# Designing a minibinder for a RimJ/RimL family N-acetyltransferase

The target is a RimJ/RimL family protein N-acetyltransferase from Actinomycetes.

Target sequence: MSSSQYAAIGVHDSIWTGRRVRLRGLEPKEWPRFRDNDLNTTNQRHGDRVHPPRSDASYERWAAEQAVRTESDELWLVIADVNDDRPVGSIRTLRADPTAGLFWYGVAIFKEEQRRGYASEAIRIVQRYMFGERRYTKCQAEVFGDNAASLGLHQSLGFVLEGRLRKASFREGSRQDIVIFGMTIEEFRNLR

Starting binder sequence: SDLEDIDPVGKSGKPTTPKERERQAAAEQANEILQIMRESGASKEDLQDYRDNIEDWLERRFG

Every structure and outcome here reflects how a computational model sees the interface, and none is a laboratory measurement.

## The binder's first helix and the target's loops

Round 1. The starting design is the first incumbent, the design to beat. What do Q29N and S40V, both in its first helix, do?

Result: The pair is predicted to be severely damaging. The binder's Gln29 hydrogen-bonds to the target's Gln155 and the backbone of Phe159 and Leu161, and rests against Gln155, Val160 and Leu161. Asn29, one carbon shorter, keeps only the backbone bonds. Val40 touches the target's Gly145 and Asp146 as serine did, so lost reach at 29 is the likelier cause, though binder Asp49 also loses its salt bridge to target Arg115.

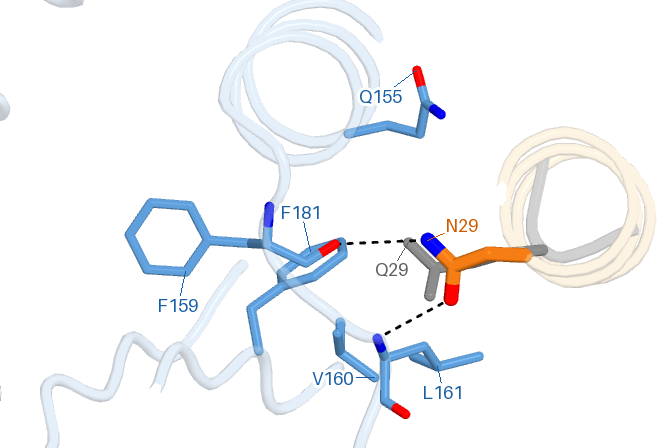
Q29N beside target Gln155, Phe159, Val160 and Leu161, with the old side chain gray, the new one orange and target residues blue. Throughout, dashed lines are the polar contacts of just the one model drawn; the text counts only contacts that most of the models share.

Round 2. How does S40N fare alongside W57Y in the second helix?

Result: Predicted binding is improved, and both mutations enter the incumbent. Asn40 keeps serine's contacts and reaches the target's loop residue Asp177, hydrogen-bonding to its side chain and backbone. Tyr57 still lies against target Ser156 but lacks tryptophan's bond to that backbone. The amide's new bonds plausibly explain the gain, even though binder Glu39 now sits near the like-charged Asp177.

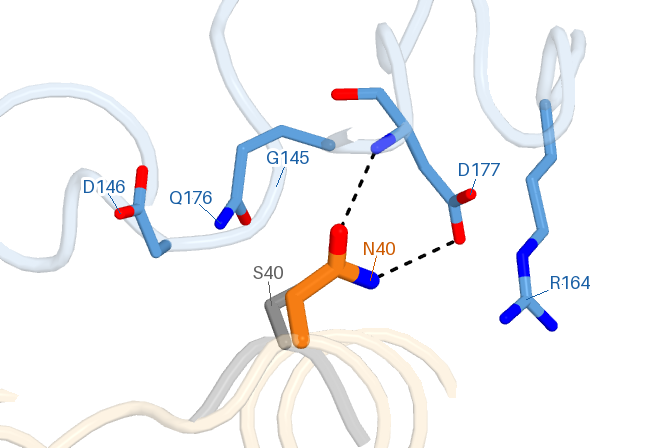
S40N with target Gly145, Asp146, Gln176 and Asp177.

## Around the binder's second helix

Round 3. What follows from E20D in the first helix and Y50F in the second?

Result: Predicted binding is essentially unchanged, so the incumbent stays. Neither Glu20 nor Asp20 holds a lasting contact with the target. Phe50 covers the target's helical Leu151 and Gly152 just as tyrosine does, suggesting that the hydroxyl is dispensable.

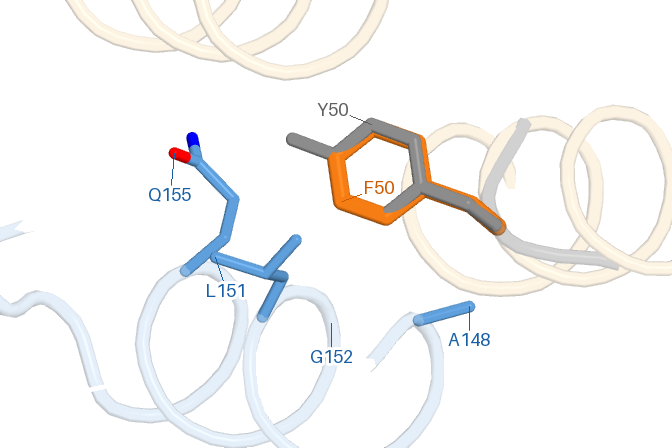
Y50F with target Ala148, Leu151, Gly152 and Gln155.

Round 4. What about A27I and N53M, one in each helix?

Result: This design comes out ahead in the prediction and becomes the incumbent. Position 27 stays off the interface. Asn53 had no stable partner, whereas Met53 reaches the target's Gly152. Glycine leaves an opening on a helix surface that a flexible, nonpolar side chain can cover, which may explain the gain. Binder Arg61 also picks up target Leu191.

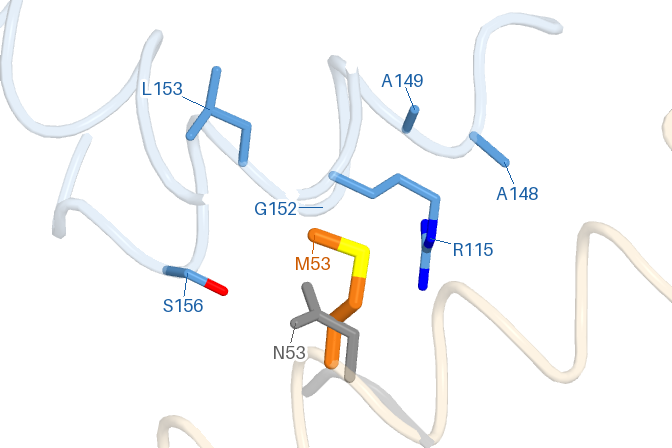
N53M near target Ala149, Gly152, Leu153 and Ser156.

Round 5. Does changing the second helix's charge with K44Q and E55R matter?

Result: Both are predicted to be tolerated, with no clear gain, and neither is kept. These positions do not engage the target before or after, which fits the flat outcome.

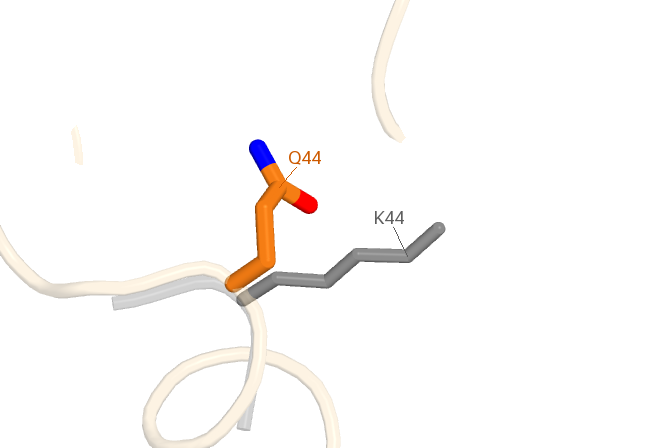
K44Q, with no target residue close enough to be drawn.

## Facing the target's helix and strands

Round 6. What happens with E32F and I33F in the first helix, plus R61L in the second?

Result: The calculation strongly disfavors the trio. Phe32 touches the target's Leu161, as glutamate did. Ile33 sat against target Leu151 and Phe181; Phe33 keeps Phe181 but trades Leu151 for Gln155 and Leu161. Leu61 lets go of target Leu191. Despite some new contacts elsewhere, binder Gln29 loses its bond to the target's Phe159 backbone and its packing with Gln155 and Val160, so the two rings may be crowding it.

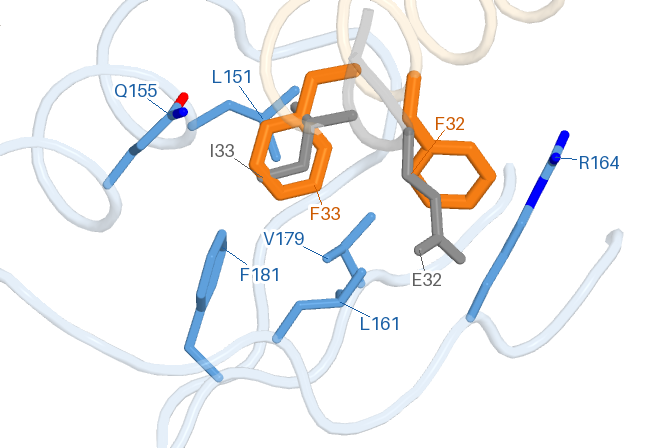
I33F and E32F with target Leu151, Gln155, Leu161 and Phe181.

Round 7. How does the binder respond to Q29S and M53W?

Result: They are predicted to impair binding greatly. Ser29 only grazes the target's Gln155 and Leu161, with all of glutamine's hydrogen bonds gone. Trp53 keeps target Gly152, bonds to its backbone and adds Leu153, while binder Asn40 and Arg61 each shed a contact. Tryptophan's bulk may contribute, but as in round 1, a large drop accompanies a shorter residue at 29.

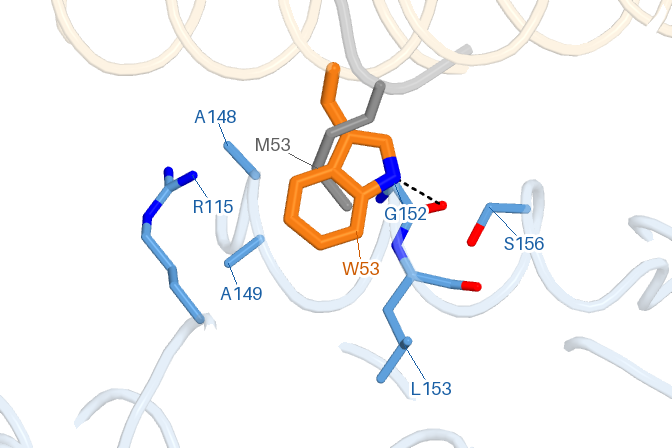
M53W near target Ala149, Gly152, Leu153 and Ser156.

Round 8. What do A30M and M37I in the first helix bring?

Result: The design comes out behind in the prediction. Met30, like alanine, only brushes the target's Gln155, and Ile37 meets the same Ala148 and Leu151 as methionine. Binder Asp46 loses target Ala148, while two isoleucines elsewhere gain contacts. A stiff, branched side chain may fit less well at 37, but the contacts give no clear explanation.

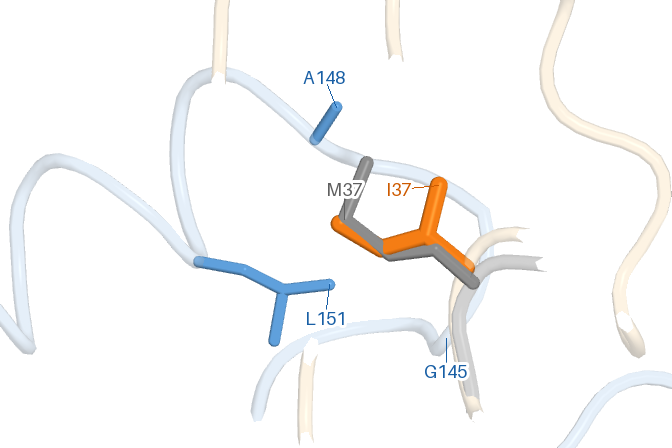
M37I with target Gly145, Ala148 and Leu151.

Round 9. What if K14R, in a binder loop, joins N40D and Y50F?

Result: Predicted binding is reduced. Position 14 remains clear of the target, and Phe50 keeps tyrosine's partners. Asp40 retains the bond to the target's Asp177 backbone but loses the one to its side chain, along with contacts to Asp146 and Gln176. Replacing an amide that donates hydrogen bonds with a carboxylate puts two negative charges together, the probable cause.

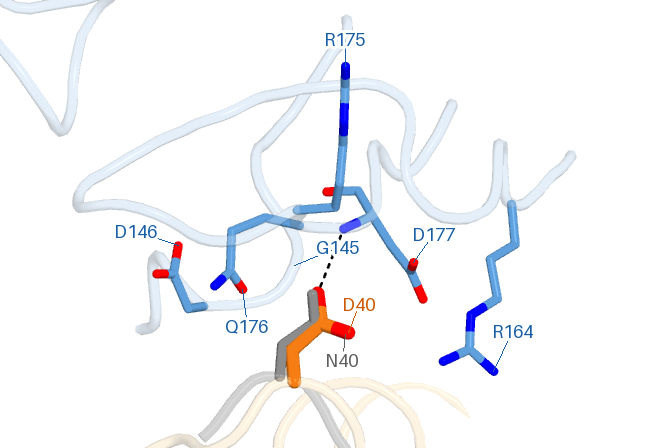
N40D among target Gly145, Asp146, Gln176 and Asp177.

Round 10. How do I33P and E39S play out in the first helix?

Result: Together they are predicted to be highly damaging. Pro33 keeps the target's Leu151 but exchanges Phe181 for Gln155 and Leu161. Ser39 reduces a salt bridge with target Arg164 to a hydrogen bond. Proline lacks the backbone NH a helix needs, and distortion could explain why binder Ala26 loses its backbone bond to target Gln155 and Gln29 loses some packing.

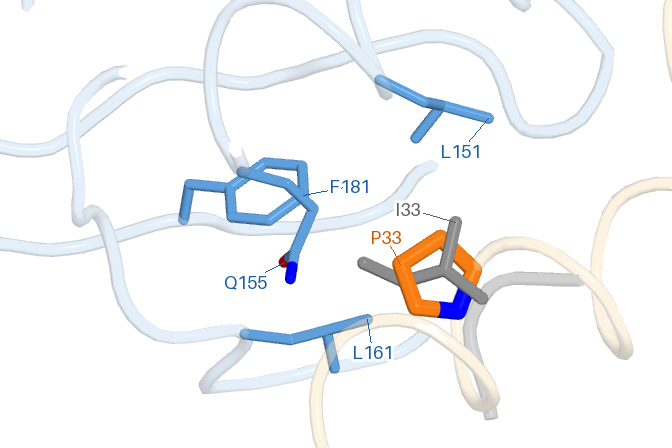
I33P with target Leu151, Gln155, Leu161 and Phe181.

Round 11. Are isoleucine and leucine interchangeable in I36L and I54L?

Result: The calculation disfavors this pair. Leu36 keeps the target's strand residues Arg164 and Val179 and adds Gly145, while Leu54 stays against target Gln155. Binder Tyr50 now bonds to Gln155, but Gln29 no longer nestles against it. The changed branching may shift the fit, though the contacts do not settle which mutation is responsible.

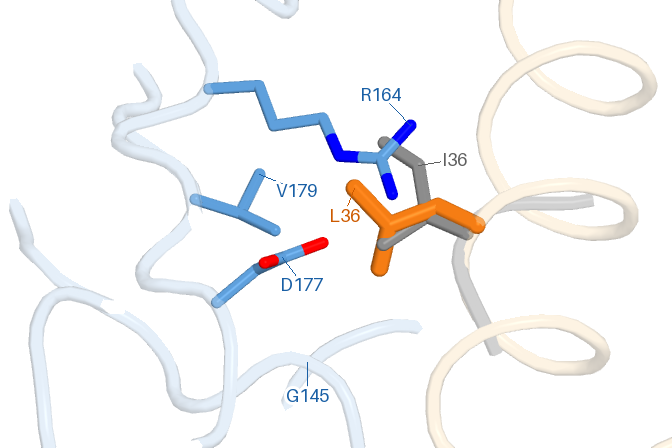
I36L with target Gly145, Arg164, Asp177 and Val179.

## Both helices along the target surface

Round 12. What comes of D49L, Y50F and E55R, all in the second helix?

Result: The combination is predicted to be advantageous, and all three pass into the incumbent. Asp49 has no persistent partner by this stage, whereas Leu49 settles against the target's Ala149. Phe50 keeps target Leu151 and Gly152, and Arg55 stays uninvolved. Since Y50F and E55R each appeared in a neutral round, the new nonpolar contact is the likeliest source, although D49L is never tested alone.

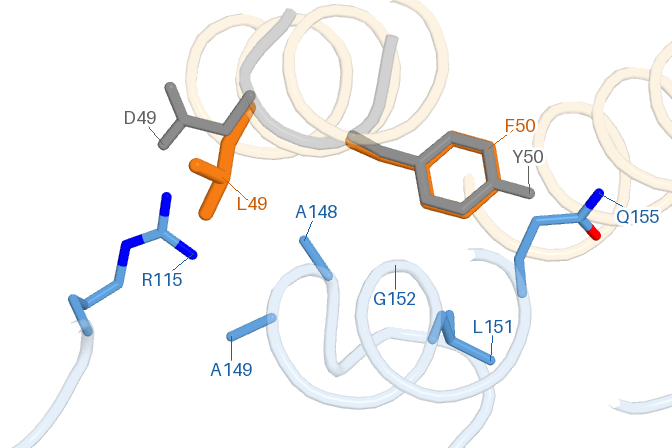
Y50F and D49L with target Ala148, Ala149, Leu151 and Gly152.

Round 13. How does I33F do when paired with D46N in the second helix?

Result: The pair is predicted to impair binding. Asn46 touches the target's Ala148 as aspartate did. Phe33 keeps target Leu151 and Phe181 and adds Gln155, Leu161 and Val179. More contacts need not mean a better fit: as in round 6, the ring may be too large here, though losing the charge at 46 could also matter.

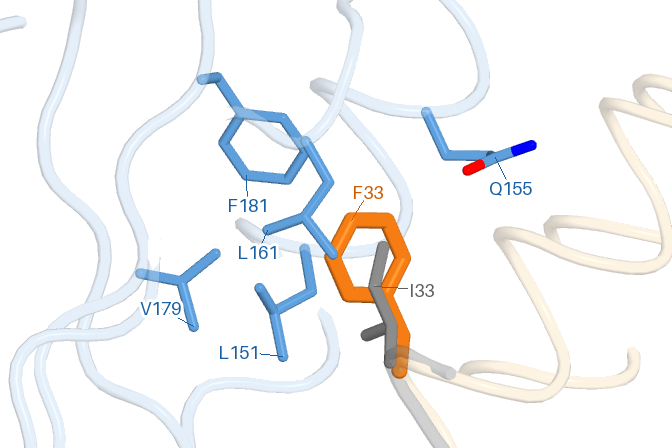
I33F among target Leu151, Gln155, Leu161, Val179 and Phe181.

Round 14. And I54L together with E32D?

Result: The prediction puts this design about level with the incumbent, which stays. The shorter Asp32 nearly loses the target's Leu161, suggesting that this contact matters little. Leu54 again preserves the contact with target Gln155. Its tolerance here makes I36L the stronger suspect in round 11, although the surrounding sequence has since changed.

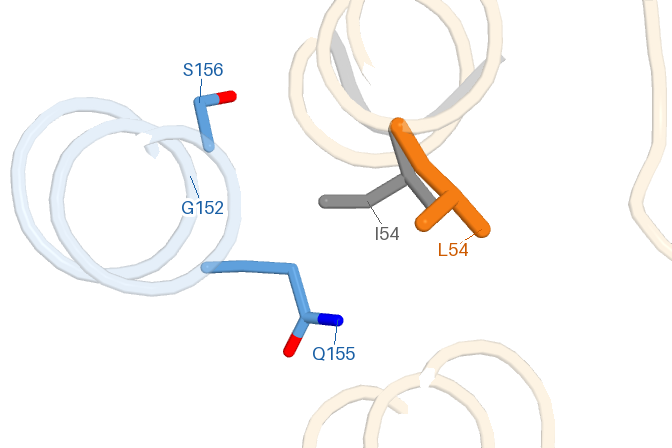
I54L with target Gly152, Gln155 and Ser156.

Round 15. What is the effect of a tryptophan in each helix, E32W and F50W?

Result: Predicted binding is sharply reduced. Trp32 touches only the target's Leu161, like glutamate, while Trp50 adds Gln155 to phenylalanine's Leu151 and Gly152. No lost contact explains the drop. Excess bulk is a reasonable guess, and both designs with a ring at 32 fare very poorly.

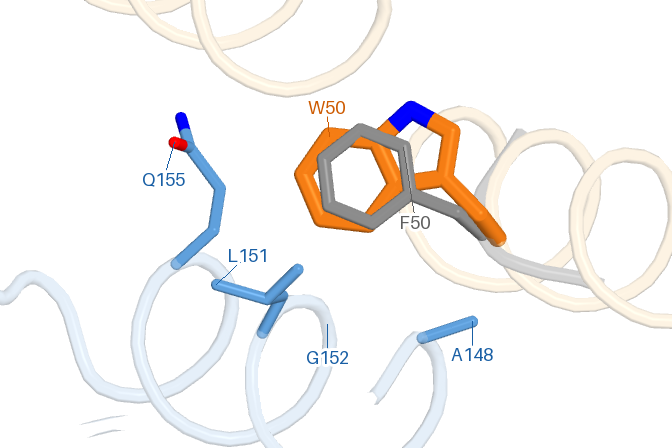
F50W with target Ala148, Leu151, Gly152 and Gln155.

Round 16. Where do E39K, L49F and Y57H leave the design?

Result: It falls behind in the prediction. Lys39 replaces the salt bridge to the target's Arg164 with a meeting of positive charges. Phe49 spreads from target Ala149 to Ala148 and Arg115, and His57 keeps target Ser156 while adding a bond to its backbone. With both of those gaining contacts, the charge reversal is the most plausible culprit.

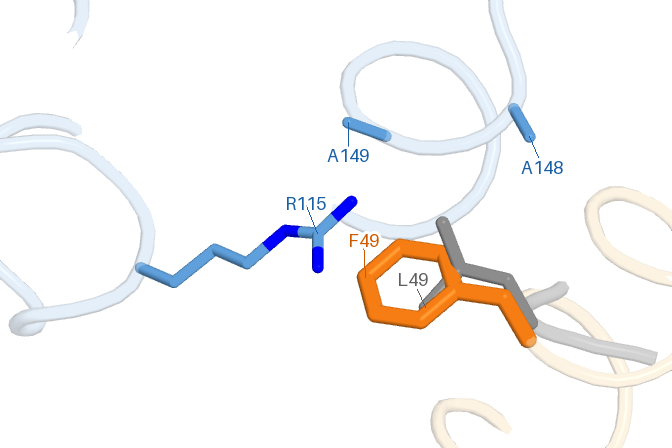
L49F with target Arg115, Ala148 and Ala149.

## What the target wants from a binder

The best design overall comes from round 12 and carries A27I, S40N, D49L, Y50F, N53M, E55R and W57Y. Its predicted binding is far better than the starting design's, and its interface is modelled with confidence.

Final binder sequence: SDLEDIDPVGKSGKPTTPKERERQAAIEQANEILQIMRENGASKEDLQLFRDMIRDYLERRFG

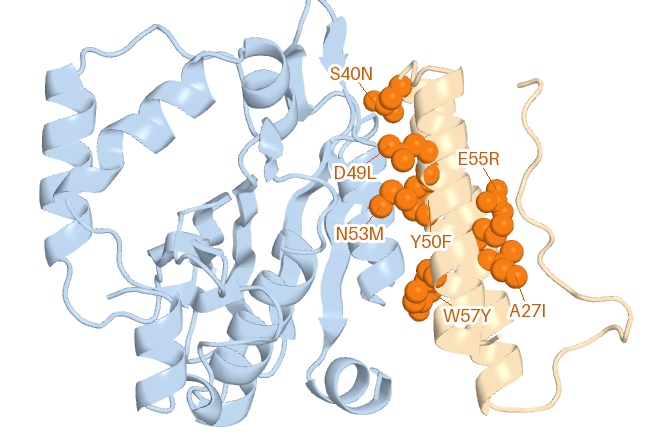
The whole final complex, with the target pale blue, the binder pale orange and side chains that differ from the start as orange spheres.

Because mutations always came in groups, preferences at single positions are inferences. On the binder's first helix, the predictions favor glutamine at 29, long enough to bond to both the target's Gln155 and the backbone of Phe159 and Leu161. They favor Ile33, Ile36 and Met37 over the target patch formed by Ala148, Leu151, Val179 and Phe181, an acid at 39 opposite target Arg164, and a neutral amide at 40 for target Asp177.

On the second helix, they favor moderately sized nonpolar residues along the target's own helix: Leu49 at Ala149, Phe or Tyr50 at Leu151 and Gly152, Met53 at Ala149 and Gly152, and Ile or Leu54 at Gln155. Binder Tyr57 against target Ser156 and binder Arg61 against target Asn190 and Leu191 complete the interface.

The predictions disfavor designs that shorten residue 29, put proline at 33, place rings at 32 or 33 or tryptophan at 50 or 53, or bring in a positive charge at 39 or a negative one at 40.